Interviewer: This site on a bacterial EndoU nuclease domain-containing protein mixes arginines, histidines and aspartates with exposed greasy side chains. How does a nanobody cover the greasy parts without stranding the charges?

The target is: MQAQDFSPEGAGMSSGDLNWDKVVSKKGETRIDHVNRHSTPNPQRTTHGVFNGNPQDIINQAWKNKGNVVPIDDGMGGKIYNIPYKNAGYESGSINAGAKMDYITIIVVDGTNDVIAAFPSFGDYVK

The starting nanobody is: QVQLVESGGGSVQAGGSLRLSCAASGSLSDYLRVGWFRQAPGKEREGVAALYIESGYEYYADSVKGRFTVSLDNAKNTVYLQMNSLKPEDTALYYCAALRFDGGSPKSSRLTIYWGQGTQVTVSA

Predicted complex (target, then binder):
């Protein structure tokens, strides 16, 4: 039985899927456009992960398989998930260029599945 | 060394405006998010507003929505907080705070929170 009285059916939260359409930058950039910047190298950045495949597909797969990953509360309305994902991408930034990245970092709006950002990473920890 | 240098604090009457600046050291690509916390006497520090650098996402606490705006000047490596329609309850010490990537390898990668020294905002009734 579906929990129609409270459940936000049709929203990313109720299905467990990420919501790619809720967050748009002031300049009109969609979240798909944003993550697609991680399809190409950017050596101008200190760090810039590049996906080994289609970004949205990899991010959605990582999200589905996140298991019991505990997100980091960023204190500013975001939740940061560092999800193991073997060979997710590689570093293209100026430091450690070419290094293999075995995580996907996904940041969502706290209390939702609304994507803020997502990229391949080394599994960044807040200290 | 990471440096966050705040400026722009001061005293204004209620209804006035101030603009805070947070100049960040190094490349902005090293920063995931730059934002502002505030702490009034006797209260816990609270998040006010933030800008996720690459994604462009902006966060605002409910108490400041519609009155405060974050913005970025890439050329100056500076994030601004424009504060309009200030109220006495906005009186606080405002801290620039940043989540920064501190490394680029599996052995040294992490996100670290860095704090500025704070800038006082005082709003008179």
């Amino acid at each position: 039985m579906q929990a129609q009285d409270f459940s936000p059916e049709g929203a990313g939260m109720s299905s467990g899927d990420l919501n790619w359409d809720k967050v748009v930058s002031k300049k009109g950039e969609t979240r798909i456009d944003h993550v697609n910047r991680h399809s190409t190298p950017n050596p101008q950045r200190t760090t810039h992960g590049v996906f080994n495949g289609n970004p949205q597909d990899i991010i959605n797969q990582a999200w589905k398989n996140k298991g019991n990953v505990v997100p980091i509360d960023d204190g500013m309305g975001g939740k940061i998930y560092n999800i193991p994902y073997k060979n997710a991408g590689y570093e293209s930034g100026s430091i450690n260029a070419g290094a293999k990245m075995d995580y996907i970092t996904i940041i969502v709006v706290d209390g939702t599945n609304d994507v803020i950002a997502a990229f391949p990473s080394f599994g960044d920890y807040v200290k | 060394q990471v440096q966050l240098v705040e400026s722009g604090g001061g005293s204004v009457q209620a209804g006035g405006s101030l603009r805070l600046s947070c100049a960040a050291s190094g490349s902005l690509s090293d920063y995931l998010r730059v934002g502002w916390f505030r702490q009034a006497p006797g209260k816990e520090r609270e998040g006010v507003a933030a800008l996720y650098i690459e994604s462009g996402y902006e966060y605002y606490a409910d108490s400041v929505k519609g009155r405060f705006t974050v913005s970025l000047d890439n050329a100056k490596n500076t994030v601004y907080l424009q504060m309009n329609s200030l109220k006495p309850e906005d009186t606080a010490l405002y801290y620039c705070a940043a989540l920064r990537f501190d490394g680029g390898s599996p052995k040294s990668s992490r996100l670290t929170i860095y704090w500025g020294q704070g800038t006082q905002v005082t709003v008179s009734a």

Designer: It needs both nonpolar surfaces and well-placed polar partners. All the structures and outcomes here are computed, not measured. Numbering runs sequentially along each chain, without an antibody scheme. Mutations are always in the nanobody, and each step is compared with the best design so far.

Interviewer: Take phenylalanine 101 to glutamate, in CDR3. The ring rests on the target's Thr47, Phe119 and Asp124.

Designer: That is predicted to be neutral, so Phe101 stays. Of those partners, glutamate keeps only Thr47. The binder's Leu111 gains contact with the target's Ile80, which may compensate.

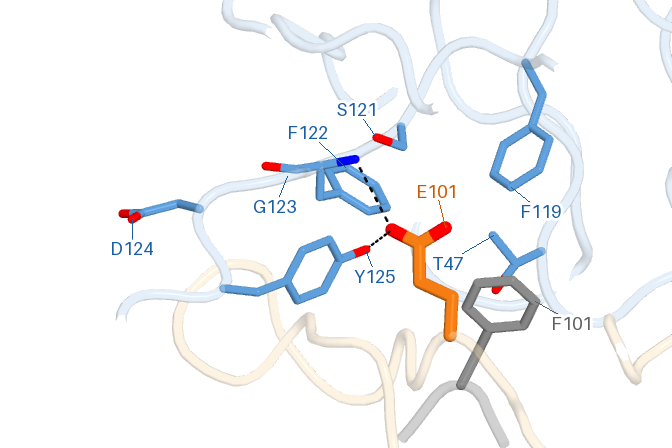
Phenylalanine 101 to glutamate near the target's Thr47, Phe119 and Asp124, with the old side chain gray, the new one orange and target residues blue. Dashes in these pictures mark polar contacts in a single prediction; the text goes by what most predictions agree on, which may be fewer bonds.

Interviewer: What about leucine 99 to proline? This CDR3 leucine lies against the target's Val126.

Designer: The prediction is deleterious. Proline meets the target's Lys127 instead, and the binder's Ser109 loses the target's Phe122. Proline restricts the backbone, which may disturb the loop.

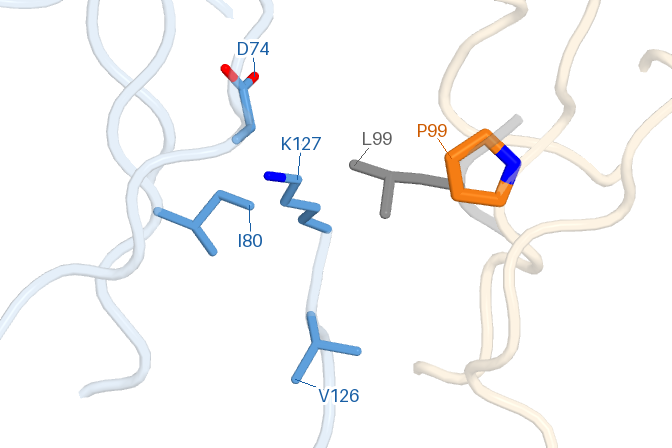
Leucine 99 to proline, with the target's Val126 and Lys127.

Interviewer: In CDR2, tyrosine 59 to phenylalanine? The tyrosine covers the target's Met76 and Gly77.

Designer: It comes out neutral in the prediction and isn't kept. Phenylalanine covers the same residues, so the hydroxyl seems dispensable.

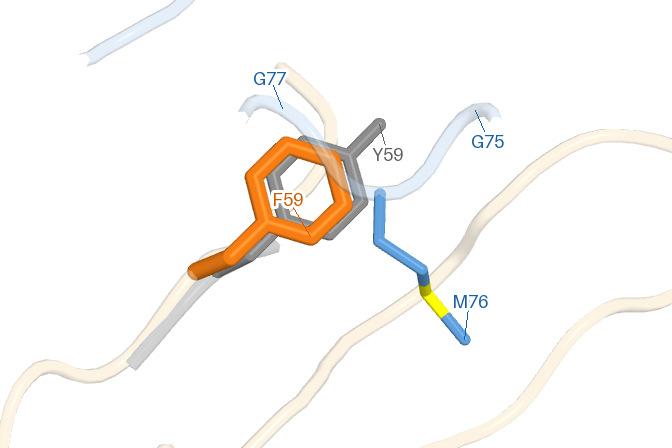
Tyrosine 59 to phenylalanine, beside the target's Met76 and Gly77.

Interviewer: And serine 109 to glycine? This CDR3 serine touches the target's Phe122 and hydrogen-bonds to its Asp124.

Designer: The predicted effect is neutral, and serine remains. Glycine hardly reaches the target, but a new salt bridge from the binder's Glu54 to the target's Arg37 may offset that.

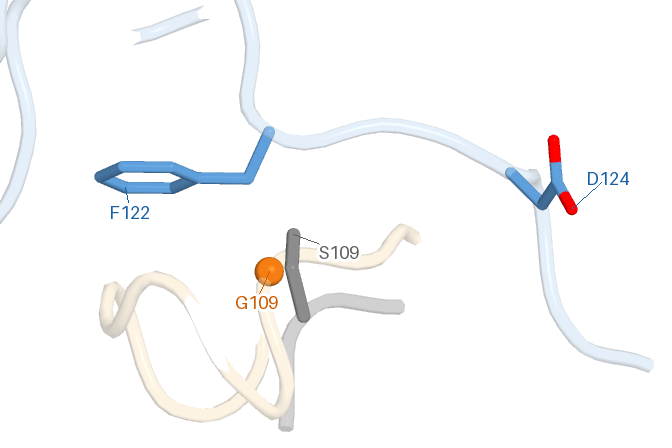
Serine 109 to glycine, with the target's Phe122 and Asp124.

Interviewer: How about glycine 104 to serine, also in CDR3? Its backbone hydrogen-bonds to the target's Asn96.

Designer: This is predicted to be beneficial, and it gives a new best design so far. Serine keeps that bond and adds contact with the target's Ile95. A small side chain probably fills space that glycine leaves empty.

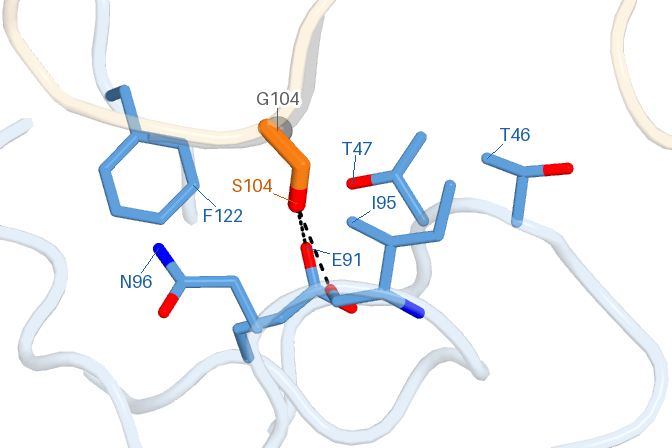
Glycine 104 to serine, near the target's Ile95 and Asn96.

Interviewer: Next door, serine 105 to asparagine with proline 106 to leucine? The serine grazes the target's Asn96 and Phe122, and the proline sits on Phe122.

Designer: Together they are predicted to be deleterious. Asn105 finds no steady partner. Leu106 leaves Phe122 and makes a backbone bond to Asn96, while the binder's Ser104 loses its own. Proline may help shape this loop, though the two effects can't be separated.

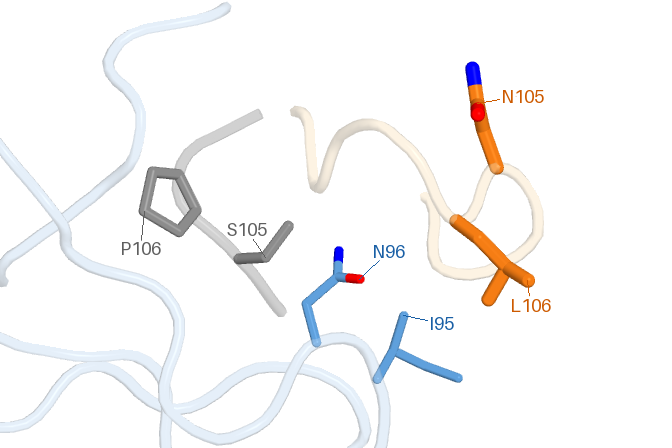
Serine 105 to asparagine and proline 106 to leucine near the target's Ile95 and Asn96, with the old binder overlaid on the new pose.

Interviewer: Consider serine 55 to valine, in CDR2. The serine touches the target's His34 and hydrogen-bonds to its Arg31 and the backbone of its Ile116.

Designer: Valine is deleterious by prediction. It touches His34 and Ile116 but loses the hydrogen bonds, including the one from its backbone to Arg31. The binder's Glu54 also lets go of the target's His38. Disruption of this polar network is the likely cost.

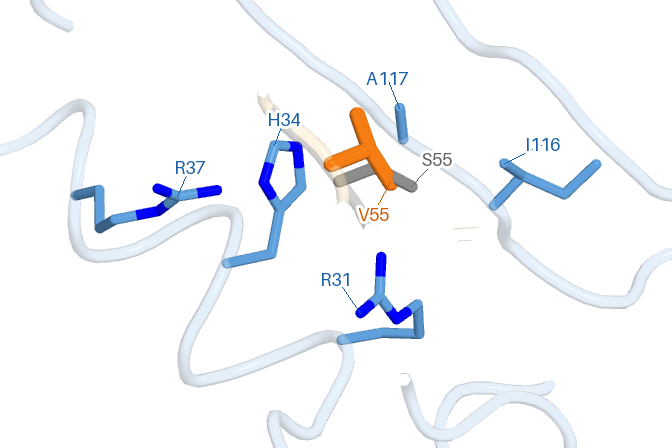
Serine 55 to valine, among the target's Arg31, His34 and Ile116.

Interviewer: What of tyrosine 59 to serine with arginine 110 to methionine? The ring covers the target's Met76 and Gly77, while the CDR3 arginine only brushes its Tyr125 and Val126.

Designer: The pair is predicted to be strongly deleterious. Ser59 trades the ring's packing for a hydrogen bond to the Met76 backbone, and Met110 settles on Val126. Losing the ring, the charge or both could be responsible.

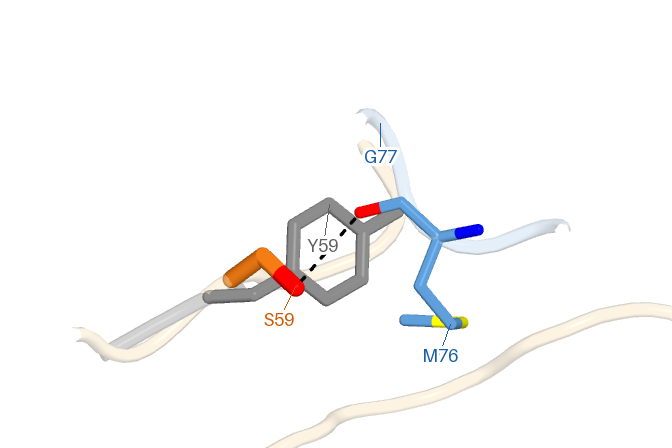
Tyrosine 59 to serine, with the target's Met76 and Gly77.

Interviewer: Then leucine 99 to tyrosine? In the best design so far, the leucine just skims the target's Asp74.

Designer: A deleterious result is predicted. Tyrosine lies against Asp74, and the contacts don't explain the loss. Since proline also fares worse, leucine may simply suit the base of CDR3.

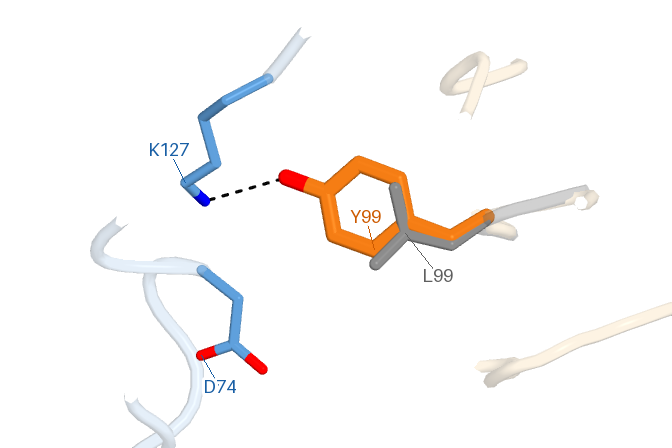
Leucine 99 to tyrosine, with the target's Asp74 and Lys127.

Interviewer: In CDR2, tyrosine 57 to lysine? The ring lies across the target's Val23, Val109 and Ile116.

Designer: That mutation is predicted to be severely deleterious. Lysine keeps only Val23, and the nanobody shifts on the target. A flexible, charged chain is probably a poor cover for this hydrophobic patch.

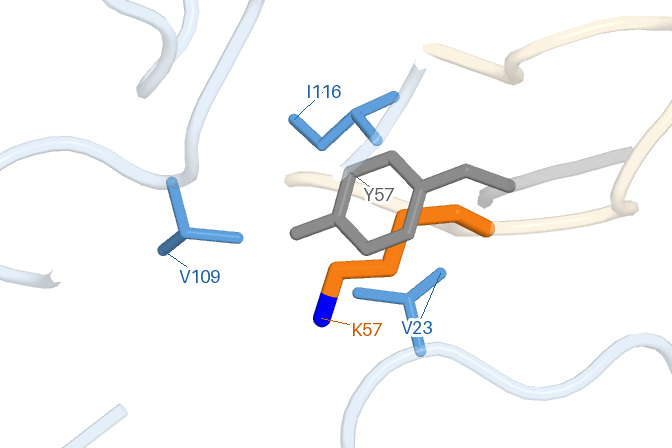
Tyrosine 57 to lysine, at the target's Val23, Val109 and Ile116.

Interviewer: And in CDR1, arginine 33 to tryptophan? The arginine touches the target's Met76 and hydrogen-bonds to the backbone of its Asp74.

Designer: Tryptophan is predicted to be beneficial and is carried forward. It keeps the bond and lies against both residues, while the binder's Tyr52 gains bonds to the backbone of the target's Met76 and Gly78. The indole offers a broad face plus a hydrogen-bond donor, which seems to suit this loop.

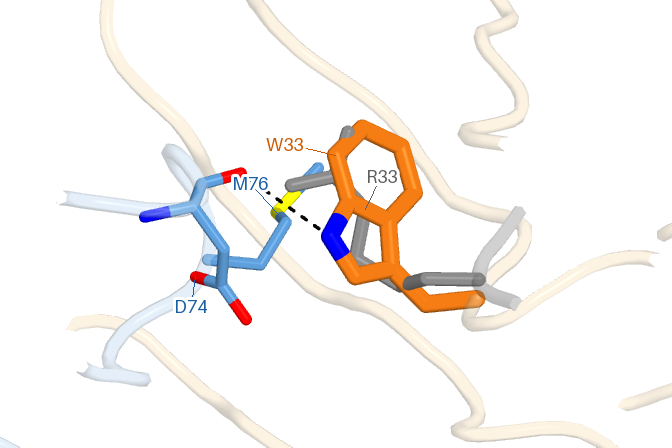
Arginine 33 to tryptophan, beside the target's Asp74 and Met76.

Interviewer: Still in CDR1, serine 29 to aspartate with leucine 32 to isoleucine? The serine scarcely reaches the target's Arg45, and the leucine contacts its Ile107.

Designer: The predicted effect is beneficial, so both join the best design so far. Asp29 bonds to Arg45 through its backbone and also to the target's Thr46, while the binder's Asp30 gives up its bonds to those residues. Ile32 makes only glancing contact. The rearranged polar contacts may explain the gain, but neither mutation can be credited alone.

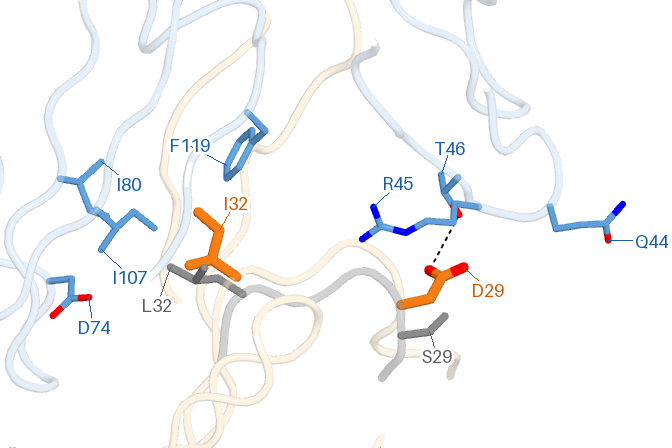
Serine 29 to aspartate and leucine 32 to isoleucine, with the target's Arg45, Thr46, Ile107 and Phe119.

Interviewer: How about glycine 35 to alanine with tyrosine 57 to aspartate? The CDR1 glycine is at the edge of the target's Met76, and the tyrosine covers its Val23 and Ile116.

Designer: This step is strongly deleterious in the prediction. Ala35 contacts Met76, and Asp57 abandons the hydrophobic patch for a salt bridge with the target's Arg31. Given the lysine result, I suspect the missing ring, though alanine may contribute.

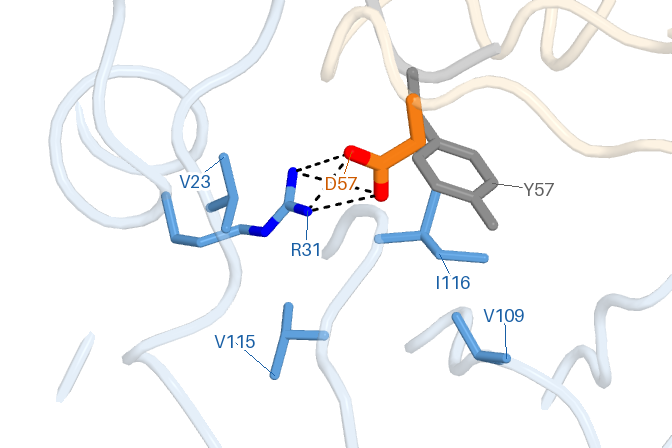
Tyrosine 57 to aspartate, near the target's Val23, Arg31 and Ile116.

Interviewer: In CDR2, tyrosine 52 to phenylalanine with serine 55 to phenylalanine? The tyrosine bonds to the target's Asp74 and Met76 backbone and touches its Ile116. The serine touches the target's His34 and Ile116, with a backbone bond to its Arg31.

Designer: They are predicted to be neutral together, and neither is kept. Phe52 loses its hydrogen bonds but rests on Met76 and Ile116. Phe55 keeps His34 and reaches the target's Ala117 and Phe119, so packing may replace the lost bonds. Unlike valine, it retains the Arg31 bond, which suggests that size alone isn't the problem there.

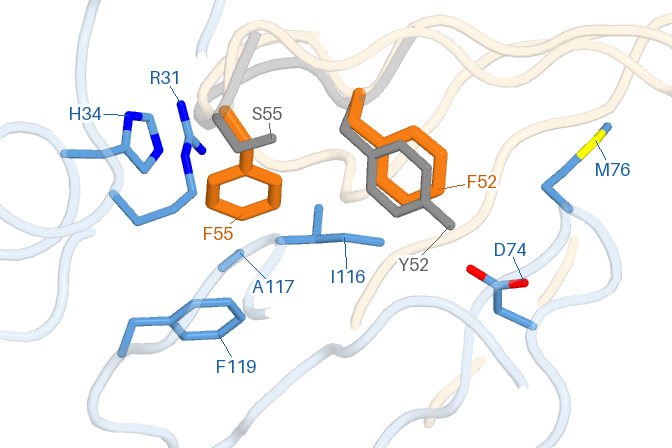
Tyrosine 52 and serine 55 each to phenylalanine, with the target's Arg31, His34, Asp74, Met76, Ile116 and Phe119.

Interviewer: What about tryptophan 33 to arginine? The indole now bonds to the target's Asp74 and lies against both it and Met76.

Designer: The reversal is predicted to be highly deleterious. Arginine forms a salt bridge with Asp74 and still touches Met76, but the binder's Tyr52 loses its bond to Asp74, and its Phe37 loses the target's Gly75. The ring apparently supports its neighbours in a way the charge doesn't.

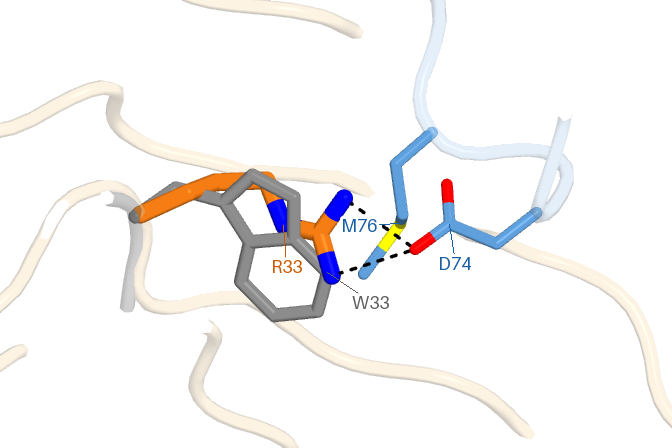
Tryptophan 33 to arginine, with the target's Asp74 and Met76.

Interviewer: And arginine 110 to isoleucine? The arginine only lightly meets the target's Gly123, Asp124 and Tyr125.

Designer: The prediction is again strongly deleterious. Isoleucine just grazes the target's Val126, while the binder's Ser104 loses its bond to the target's Asn96, and Ser109 loses the target's Phe122 and Gly123. Arginine may help hold CDR3 in shape, which would also fit the methionine step.

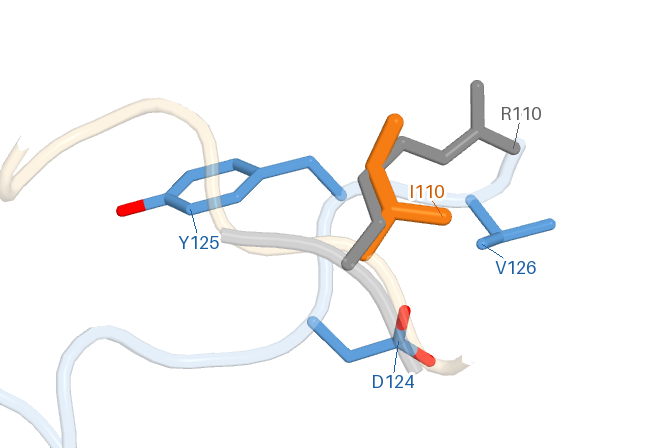
Arginine 110 to isoleucine, near the target's Asp124, Tyr125 and Val126.

Interviewer: What happens with glycine 35 to asparagine and leucine 99 to isoleucine? The glycine borders the target's Met76, and the leucine skims its Asp74 and Ile80.

Designer: A large deleterious effect is predicted. Asn35 presses on Met76, Ile99 hardly touches Asp74, and the pose moves. The binder's Trp33 and Tyr52 each lose a hydrogen bond to that target loop. Crowding at position 35 is plausible, but either mutation could be the cause.

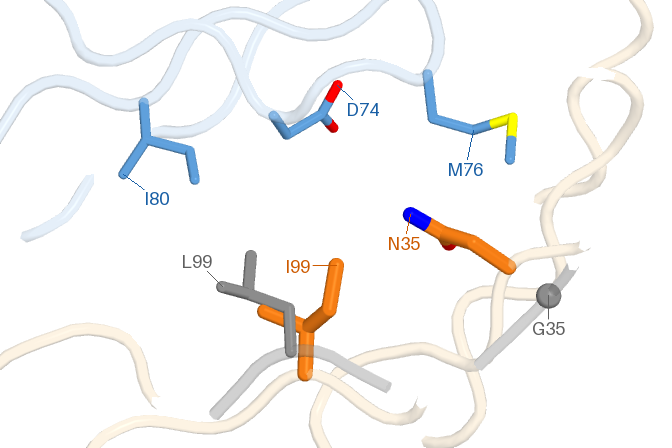
Glycine 35 to asparagine and leucine 99 to isoleucine, with the target's Asp74, Met76 and Ile80.

Interviewer: Which design comes out best overall?

Designer: The one carrying serine 29 to aspartate, leucine 32 to isoleucine, arginine 33 to tryptophan and glycine 104 to serine. It is predicted to be far better than the start, with a confidently modelled interface.

Its sequence is: QVQLVESGGGSVQAGGSLRLSCAASGSLDDYIWVGWFRQAPGKEREGVAALYIESGYEYYADSVKGRFTVSLDNAKNTVYLQMNSLKPEDTALYYCAALRFDGSSPKSSRLTIYWGQGTQVTVSA

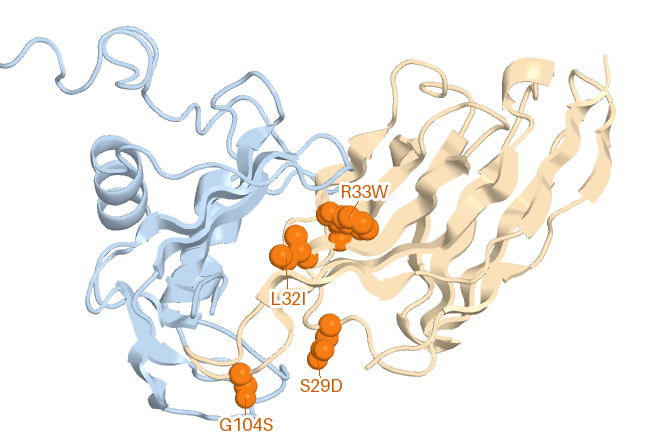
The whole final complex, with the target pale blue, the binder pale orange and the side chains that differ from the start as orange spheres.

Interviewer: So what does this target want from a binder?

Designer: The predictions favor aromatic cover on its greasy parts. The binder's Trp33, Phe37, Tyr52 and Tyr59 surround the target's loop from Asp74 to Gly77, and the binder's Tyr57 covers the target's Val23 and Ile116.

On the polar side, the favored design sets Asp29, Glu54 and Ser55 against the target's Arg31, histidines, Arg45 and Thr46, with Glu58 paired to the target's Lys26. In CDR3, the predictions favor a small serine at 104, beside the target's Asn96, and keeping Pro106 on the target's Phe122. Leu99 and Arg110 also look worth keeping despite their light contacts.

They disfavor valine at 55 and, more tentatively, anything larger than glycine at 35. Above all, they disfavor trading the ring at 33 or 57 for a charge, even when a salt bridge forms.